Q: The target is an ArsR family DNA-binding transcriptional regulator from Actinomycetes.

Target sequence: MGTVASLDGCADPAAHPEKVRLATENAPGAEELSRVSAIFKLLGDPTRTRLLYALLEAGELCVCDLAAATGTAEATVSQSLRMLRASAVVSGRREGRNVFYRLSDSHVRLLLDVTREHITHHAAAEPQPGAAR

Starting antibody Fv, numbered sequentially along each chain: VH: EVHLVESGGGLVQPGRSLRLSCAASGFTFSDYDMHWVRQAPGKGLEWVSDITPSSKYIGYADSVKGRFTVSRDNAKNSLYLQMNSLRGEDTAIYYCAKAQTDPEFPEDPYMDVWGQGTTVTVSS VL: DIQMTQSPILLSASVGDRVTITCRASQSIVDSVNWYQQRTNGSPRLLIYAASKLHSGVPSRFSGSGSGTDFTLTINSLQPDDEADYYCQQMYHSKEVTFGAGTRLEIK

Here is the predicted structure of the unmutated complex.
Amino acid sequence: MGTVASLDGCADPAAHPEKVRLATENAPGAEELSRVSAIFKLLGDPTRTRLLYALLEAGELCVCDLAAATGTAEATVSQSLRMLRASAVVSGRREGRNVFYRLSDSHVRLLLDVTREHITHHAAAEPQPGAAR
Amino acid sequence: EVHLVESGGGLVQPGRSLRLSCAASGFTFSDYDMHWVRQAPGKGLEWVSDITPSSKYIGYADSVKGRFTVSRDNAKNSLYLQMNSLRGEDTAIYYCAKAQTDPEFPEDPYMDVWGQGTTVTVSS
Amino acid sequence: DIQMTQSPILLSASVGDRVTITCRASQSIVDSVNWYQQRTNGSPRLLIYAASKLHSGVPSRFSGSGSGTDFTLTINSLQPDDEADYYCQQMYHSKEVTFGAGTRLEIK
């Protein structure tokens, strides 16, 4: 067993060195972590999430239809969709004076589906038989 | 070279009709929204009408609704404006304009190419 | 309809000056503002789109700024051939296209 005589950093502070090495070796780089973090930060907004799930269900919607479907002010929808498009979470196409938005790729759809599935599993959990009487 | 050339303007009496044409060259006309914009003498620019590539969506300014009809013939690279029941306030230079959108910014279209204009004068 | 209130109506300046023209929308249009130049007897020419993006071939002394309702066209180091009328334009989604009333820029 290791000793506490390692004040100069000789003692191994990690409980499981092989697991630590594995995690370190497979860690994403700083740039990748920044991009991943930014995506989750973008998705962590209830308004943007509401818009994304509306698009998941309908496929493609214009701004006014998204505003109606989500009960969100049209200006807020517009600004949110621009943010989502700038981050490649949604894509837009113009047809005449309308812009139609859709989820940009299958990874965004998968993330939204998996999140909903996770929530459903938690909601489906039955109360545990307690130490009831 | 990208060009838009309007024609068909002239002097007409109130209540009469006139048809404007806009000939396009140097780009794939059938890919772009097209617009009519007019400018009364000494005044600013006023949007008149737009039309999508397939003519599926068409818009008119309130001041011309029911009197003007926009159309396009993609095989002839041509945009048209049929102007009926002309009034003095329709006197203007009429421009056709090509609408463009950067694909990365579909929310923010712009009119990147304009014709030289054709003059319509409605006078008794 | 979205009204675009442009000011000033008339602007007089000298070569080398920095001038600004403002445009106010009657509701938020985010960045859906374009700026056009029209010289005497000429057709409109696009300068700026999406509030701040410089159109190809336009000199870098032209710039645009703003978002929401308040927008500015700036011309740095004014040149003689910048004498023209300037128009802001909104092309916000689902609305009729509208222009500001215009600003005449005269070079002394």
């Amino acid at each position: 067993m290791g000793t506490v005589a390692s004040l100069d950093g000789c003692a191994d502070p990690a409980a499981h060195p092989e697991k630590v090495r594995l995690a370190t070796e497979n860690a994403p780089g700083a740039e990748e972590l920044s991009r991943v973090s930014a995506i989750f930060k973008l998705l962590g907004d209830p308004t943007r999430t509401r818009l994304l799930y509306a698009l998941l269900e309908a496929g493609e919607l214009c701004v006014c239809d998204l505003a109606a479907a989500t009960g969100t002010a049209e200006a807020t929808v517009s600004q949110s969709l621009r943010m989502l498009r700038a981050s490649a979470v949604v894509s837009g196409r113009r047809e005449g004076r309308n812009v139609f938005y859709r989820l940009s790729d299958s990874h965004v759809r998968l993330l939204l589906d998996v999140t909903r599935e996770h929530i459903t599993h938690h909601a489906a959990a039955e109360p545990q038989p307690g130490a009831a009487r | 070279e990208v060009h838009l050339v309007e024609s068909g303007g002239g002097l007409v009496q109130p209540g009469r009709s006139l048809r404007l044409s806009c000939a396009a060259s140097g780009f794939t006309f059938s890919d772009y929204d097209m617009h009519w914009v007019r400018q009364a003498p000494g005044k600013g620019l006023e949007w008149v009408s737009d039309i999508t590539p397939s003519s599926k969506y068409i818009g008119y300014a309130d001041s011309v609704k029911g009197r003007f009809t926009v159309s396009r013939d993609n095989a002839k690279n041509s945009l048209y404006l049929q102007m009926n029941s002309l009034r003095g306030e329709d006197t203007a230079i009429y421009y056709c304009a090509k609408a463009q959108t950067d694909p990365e910014f579909p929310e923010d279209p712009y009119m990147d190419v304009w014709g030289q204009g054709t003059t319509v004068t409605v006078s008794s | 309809d979205i009204q675009m209130t442009q000011s000033p109506i008339l602007l007089s300046a000298s070569v080398g000056d920095r001038v600004t023209i403002t445009c106010r929308a009657s509701q938020s249009i985010v960045d859906s503002v374009n700026w056009y130049q029209q010289r005497t007897n000429g057709s409109p020419r696009l300068l700026i789109y999406a509030a701040s993006k410089l159109h190809s071939g336009v000199p870098s002394r032209f710039s645009g700024s703003g978002s929401g309702t308040d927008f500015t066209l700036t011309i740095n180091s004014l040149q003689p051939d910048d004498e023209a009328d300037y128009y802001c334009q909104q092309m916000y989604h689902s609305k009729e296209v509208t222009f500001g009333a215009g600003t005449r820029l005269e070079i002394k």

A: All structures and binding outcomes here are computed predictions, untested by experiment.

Q: In heavy-chain CDR-H3, Thr101 grazes target Arg94, and Glu104 has a backbone hydrogen bond to target Arg85. Do Thr101→Ile and Glu104→Asp enhance binding?

A: No, predicted binding is essentially unaltered. Ile101 rests against Arg94, and Asp104 keeps the backbone bond. The starting sequence remains the working design.

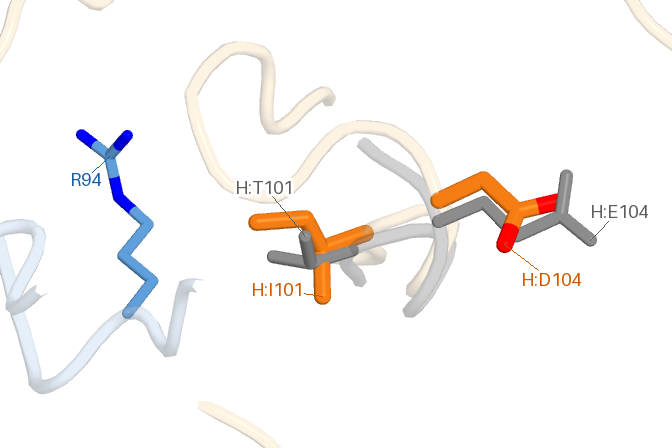
Heavy-chain Glu104→Asp and Thr101→Ile near target Arg94, with old side chains gray, new ones orange and target residues blue. Only one of the repeated predictions is pictured each time, with dashes for its possible hydrogen bonds; the discussion ignores those that don't recur across predictions.

Q: Light-chain Asp31 in CDR-L1 brushes target Arg82, and Tyr92 in CDR-L3 hydrogen-bonds to target Ser78. Do Asp31→Asn and Tyr92→Phe leave binding unchanged?

A: No, predicted binding goes up, and this becomes the working design. Asn31 still only brushes Arg82, but Phe92 packs against target Glu74 and Ser78, and light-chain Lys95 gains a salt bridge to Glu74. Removing the hydroxyl may seat the ring better, though neither substitution is tested alone.

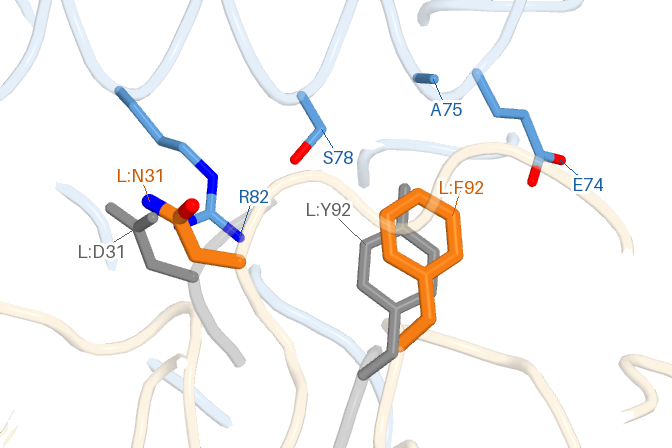
Light-chain Tyr92→Phe and Asp31→Asn with target Glu74, Ala75, Ser78 and Arg82.

Q: Heavy-chain Pro106 nestles against target Arg85, Gly92 and Val99, and Pro109 against target Arg94. Light-chain Phe92 contacts target Glu74 and Ser78, and His93 target Val63 and Glu74. Is binding up, down or flat with Pro106→Asn, Pro109→Leu, Phe92→Ser and His93→Arg?

A: Sharply down in the prediction, with no reliable bound structure. Disturbing packing in both CDR3 loops may be too much.

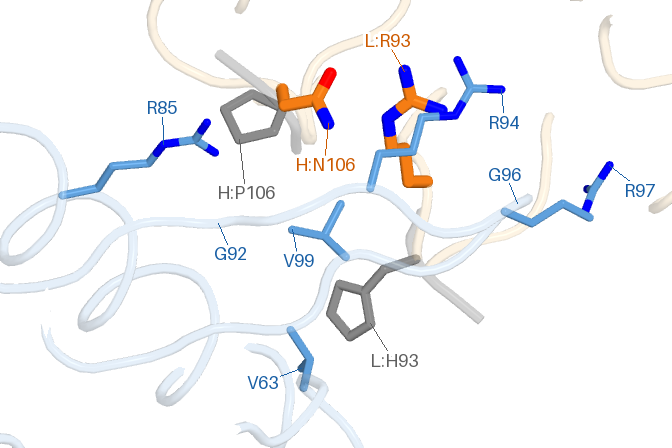
Light-chain His93→Arg and heavy-chain Pro106→Asn with target Val63, Arg85, Arg94 and Val99.

Q: Light-chain Val30 lies against target Ala75 and Arg82, while Lys95 pairs with target Glu74. Do Val30→Thr and Lys95→Ile make the antibody stickier?

A: No, it is predicted to be less sticky. Thr30 hydrogen-bonds to Arg82, and Ile95 keeps a backbone bond to target Arg97. Uncharged isoleucine cannot form the Glu74 salt bridge, a plausible cost.

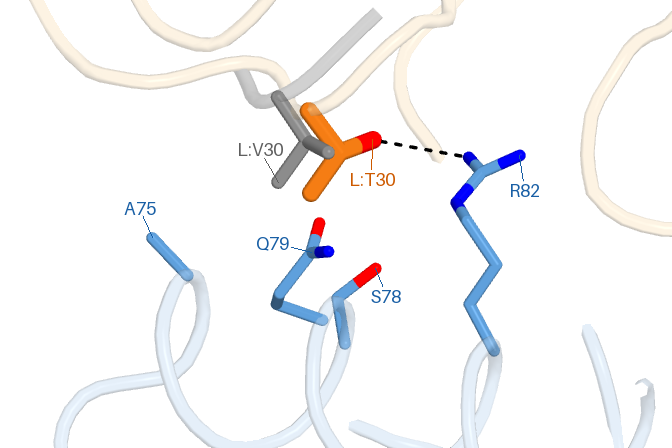
Light-chain Val30→Thr with target Ala75, Ser78, Gln79 and Arg82.

Q: Light-chain Phe92 sits against target Glu74 and Ser78, and Ser94 bonds backbone to backbone with target Arg97. Do Phe92→Tyr and Ser94→Ala give a stronger or weaker binder?

A: A weaker one, as modelled. Ala94 keeps the backbone bond, but Tyr92 makes only glancing contact and light-chain Lys95 loses its salt bridge, suggesting the hydroxyl unsettles this patch.

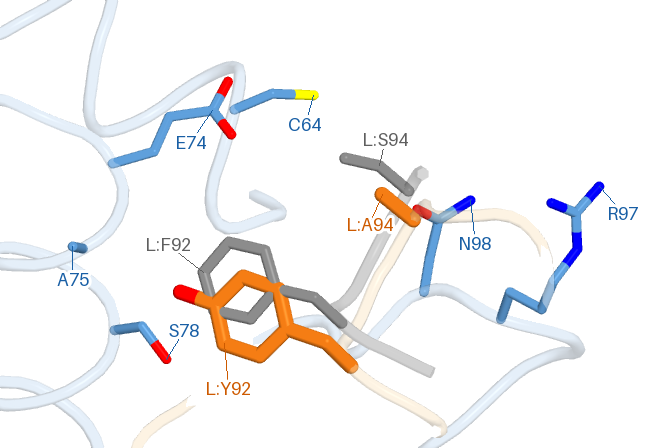
Light-chain Ser94→Ala and Phe92→Tyr with target Glu74, Ser78, Arg97 and Asn98.

Q: Light-chain Val30 contacts target Ala75 and Arg82, and His93 target Val63 and Glu74. Is binding gained or reduced with Val30→Gly and His93→Phe?

A: Predicted binding is reduced. Phe93 meets target Val63 and Ser78, Gly30 hardly reaches Arg82, and light-chain Lys95 again loses its salt bridge. That loss or the missing valine packing could be responsible.

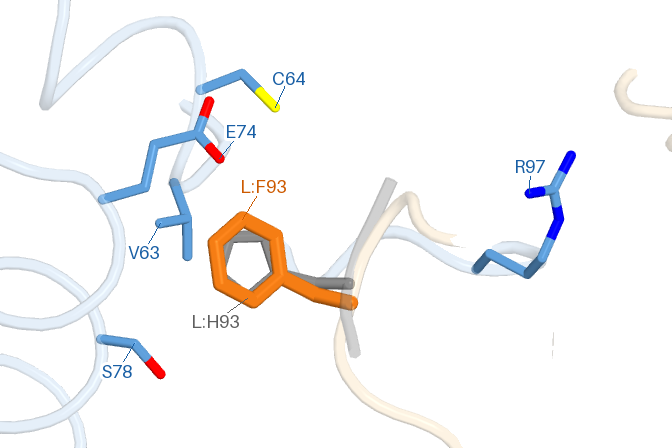
Light-chain His93→Phe with target Val63, Glu74 and Ser78.

Q: Heavy-chain Asp50 in CDR-H2 forms a salt bridge with target Arg97, and Phe105 skims target Arg85. Light-chain His93 contacts target Val63 and Glu74, and Ser94 bonds to Arg97's backbone. Do Asp50→Arg, Phe105→Trp, His93→Pro and Ser94→Ala enhance binding?

A: No, predicted binding is greatly diminished, and the mutant cannot be placed with confidence. Arg50 may repel Arg97, and proline may distort CDR-L3.

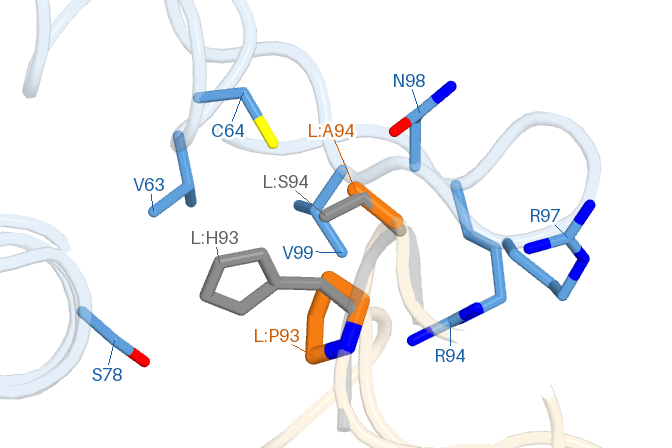
Light-chain His93→Pro and Ser94→Ala, laid onto the working design's pose, with target Val63, Ser78 and Arg97.

Q: Heavy-chain Asp33 in CDR-H1 and Ile58 in CDR-H2 graze target Gly96 and Arg97, respectively. Heavy-chain Glu104 has its backbone bond to target Arg85, and Asp108 a salt bridge to target Arg82. Do Asp33→Thr, Ile58→Val, Glu104→Asn and Asp108→Asn leave binding unchanged?

A: No, computed binding goes down. Thr33 and Val58 stay peripheral, while the asparagines lose both bonds. Removing three acids probably suits this arginine-rich surface poorly.

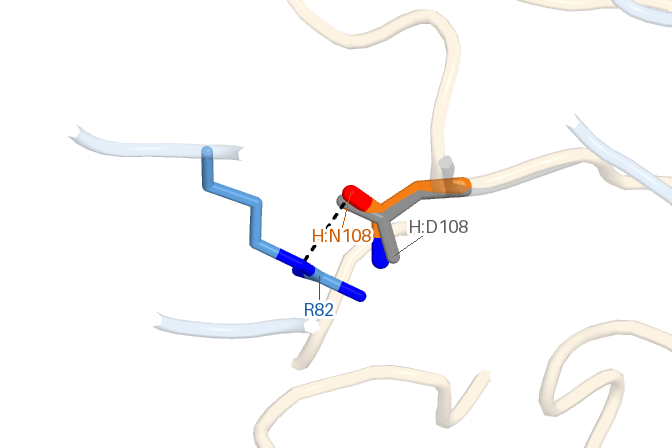
Heavy-chain Asp108→Asn with target Arg82.

Q: Heavy-chain Asp33 skims target Gly96, and Pro106 fits against target Arg85, Gly92 and Val99. Up, down or flat for Asp33→Asn with Pro106→Asp?

A: Down, by prediction. Asn33 packs against Gly96 and Asp106 forms a salt bridge with Arg85, but heavy-chain Glu107 loses its own bridge there. The new acid seems to displace its neighbour while sacrificing proline's packing.

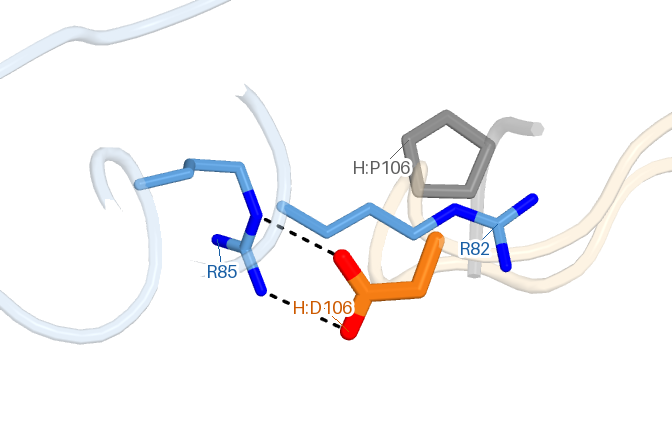
Heavy-chain Pro106→Asp with target Arg82 and Arg85, the old binder laid onto the new pose.

Q: Heavy-chain Asp50 pairs with target Arg97, and Phe105 brushes target Arg85. Light-chain Phe92 contacts target Glu74 and Ser78, and Ser94 Arg97's backbone. Do Asp50→Ser, Phe105→Trp, Phe92→Tyr and Ser94→Leu make the antibody stickier?

A: No, it is predicted to be far less sticky. Serine cannot supply the charge that Arg97 pairs with, but without a trustworthy structure the cause is uncertain.

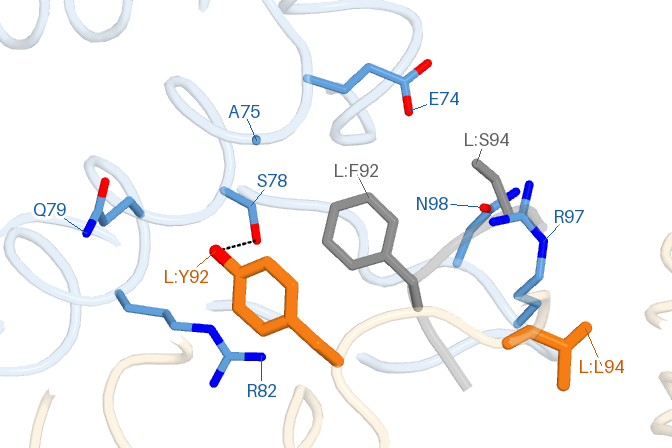
Light-chain Phe92→Tyr and Ser94→Leu with target Glu74, Ser78, Arg97 and Asn98.

Q: Heavy-chain Phe105 scarcely meets target Arg85, while Pro109 rests on target Arg94. Do Phe105→Gln and Pro109→Met give a stronger or weaker binder?

A: A stronger predicted binder, which becomes the working design. Gln105 packs against Arg85 and Met109 against Arg94, while target Arg82 trades its contacts with light-chain Val30 and Ser32 for a hydrogen bond to light-chain Asn31. Flexible side chains may follow the arginines better, though either substitution could carry the gain.

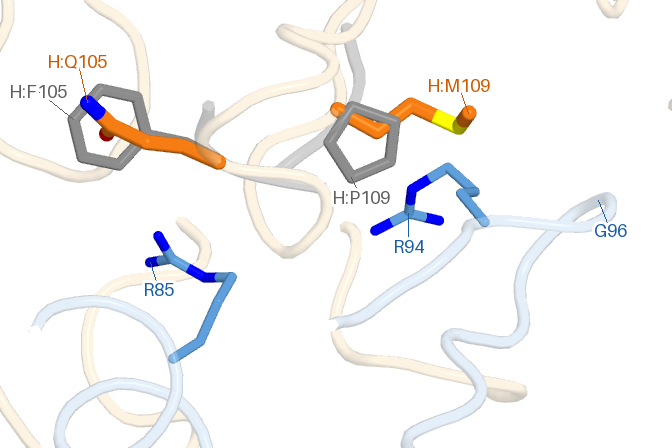
Heavy-chain Pro109→Met and Phe105→Gln with target Arg85, Arg94 and Gly96.

Q: Heavy-chain Thr101 now lies against target Arg94, and Asp108 pairs with target Arg82. Light-chain Ser32 grazes Arg82, and Met91 has no consistent contact. Is binding gained or reduced with Thr101→Val, Asp108→Tyr, Ser32→Asn and Met91→Glu?

A: Gained, in the prediction, and all four enter the working design. Val101 keeps the Arg94 packing, Glu91 adds a salt bridge there, and Tyr108 and Asn32 hydrogen-bond to Arg82. Together these apparently outweigh losing Asp108's bridge and heavy-chain Glu104's backbone bond.

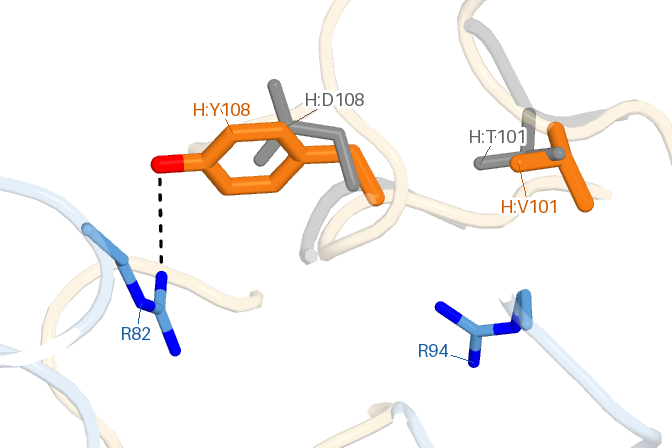
Heavy-chain Asp108→Tyr and Thr101→Val with target Arg82 and Arg94.

Q: Light-chain Asn32 bonds to target Arg82, and Phe92 contacts target Glu74 and Ser78. Do Asn32→Phe and Phe92→Tyr enhance binding?

A: No, modelled binding is diminished. Both rings touch only lightly, and the hydrogen bond and light-chain Lys95's salt bridge disappear. Those polar losses probably contribute.

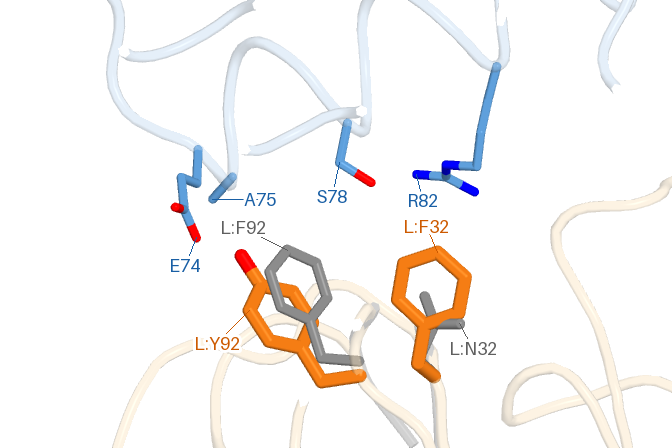
Light-chain Phe92→Tyr and Asn32→Phe with target Glu74, Ala75, Ser78 and Arg82.

Q: Heavy-chain Tyr57 in CDR-H2 leans on target Glu95, and Pro106 on target Arg85, Gly92 and Val99. Do Tyr57→Leu and Pro106→Ser leave binding unchanged?

A: No, predicted binding goes down. Leu57 preserves the Glu95 contact. Ser106 keeps a backbone bond to target Arg94 but loses proline's packing, the likelier cause.

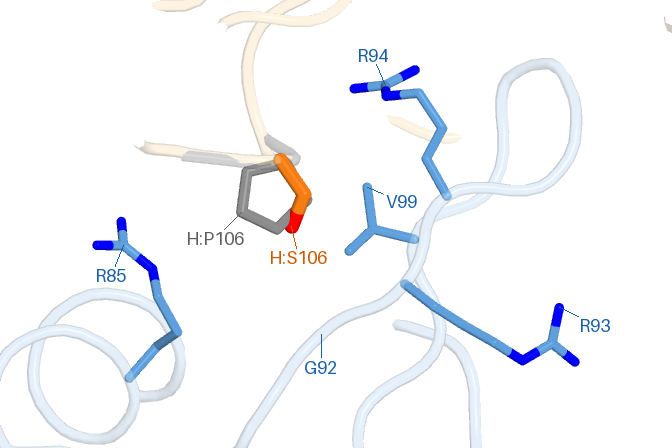
Heavy-chain Pro106→Ser with target Arg85, Gly92, Arg94 and Val99.

Q: Heavy-chain Tyr108 hydrogen-bonds to target Arg82, and light-chain Phe92 rests against target Glu74 and Ser78. Up, down or flat for the reversions Tyr108→Asp and Phe92→Tyr?

A: Down, as computed. Asp108 regains its salt bridge, and Tyr92 hydrogen-bonds to the backbone of target Glu74 and Ala75. Packing on Ser78 is lost, as is light-chain Val30's on Arg82, but the contacts do not clearly explain the decline.

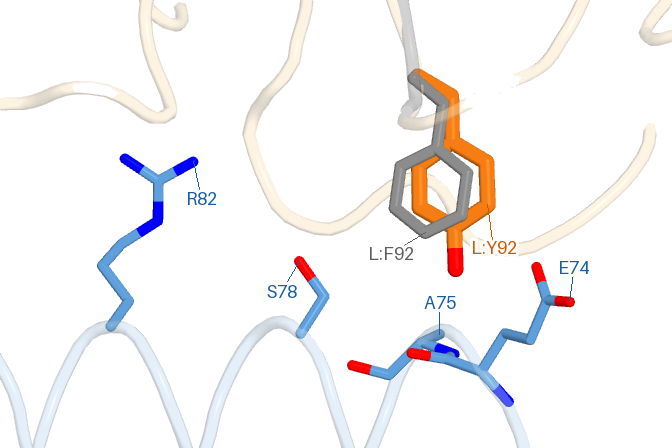
Light-chain Phe92→Tyr with target Glu74, Ala75, Ser78 and Arg82.

Q: Which design is best overall?

A: The working design, predicted to bind far better than the start, with a confidently modelled interface. It carries heavy-chain Thr101→Val, Phe105→Gln, Asp108→Tyr and Pro109→Met, plus light-chain Asp31→Asn, Ser32→Asn, Met91→Glu and Tyr92→Phe.

Its sequence: VH: EVHLVESGGGLVQPGRSLRLSCAASGFTFSDYDMHWVRQAPGKGLEWVSDITPSSKYIGYADSVKGRFTVSRDNAKNSLYLQMNSLRGEDTAIYYCAKAQVDPEQPEYMYMDVWGQGTTVTVSS VL: DIQMTQSPILLSASVGDRVTITCRASQSIVNNVNWYQQRTNGSPRLLIYAASKLHSGVPSRFSGSGSGTDFTLTINSLQPDDEADYYCQQEFHSKEVTFGAGTRLEIK

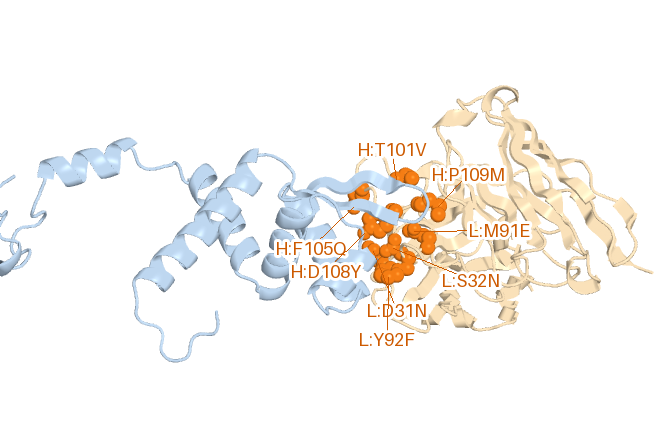
The final complex, with the target pale blue, the antibody pale orange and changed side chains as orange spheres.

Q: What does this target want from a binder?

A: The predictions favor well-placed partners for its arginines. Three acids, heavy-chain Asp50, heavy-chain Glu107 and light-chain Glu91, pair with target Arg97, Arg85 and Arg94, respectively. Target Arg82 takes neutral hydrogen-bonding partners: heavy-chain Tyr108 and light-chain Asn31 and Asn32.

They also favor packing from heavy-chain Pro106, flanked by Val101, Gln105 and Met109, and from light-chain Phe92, with light-chain Lys95 bridging to target Glu74.

They disfavor replacing heavy-chain Pro106 or Asp50, stripping several acids, restoring tyrosine at light-chain position 92, or losing the Lys95 bridge. Every mutant combines substitutions, so these preferences at individual positions remain inferences.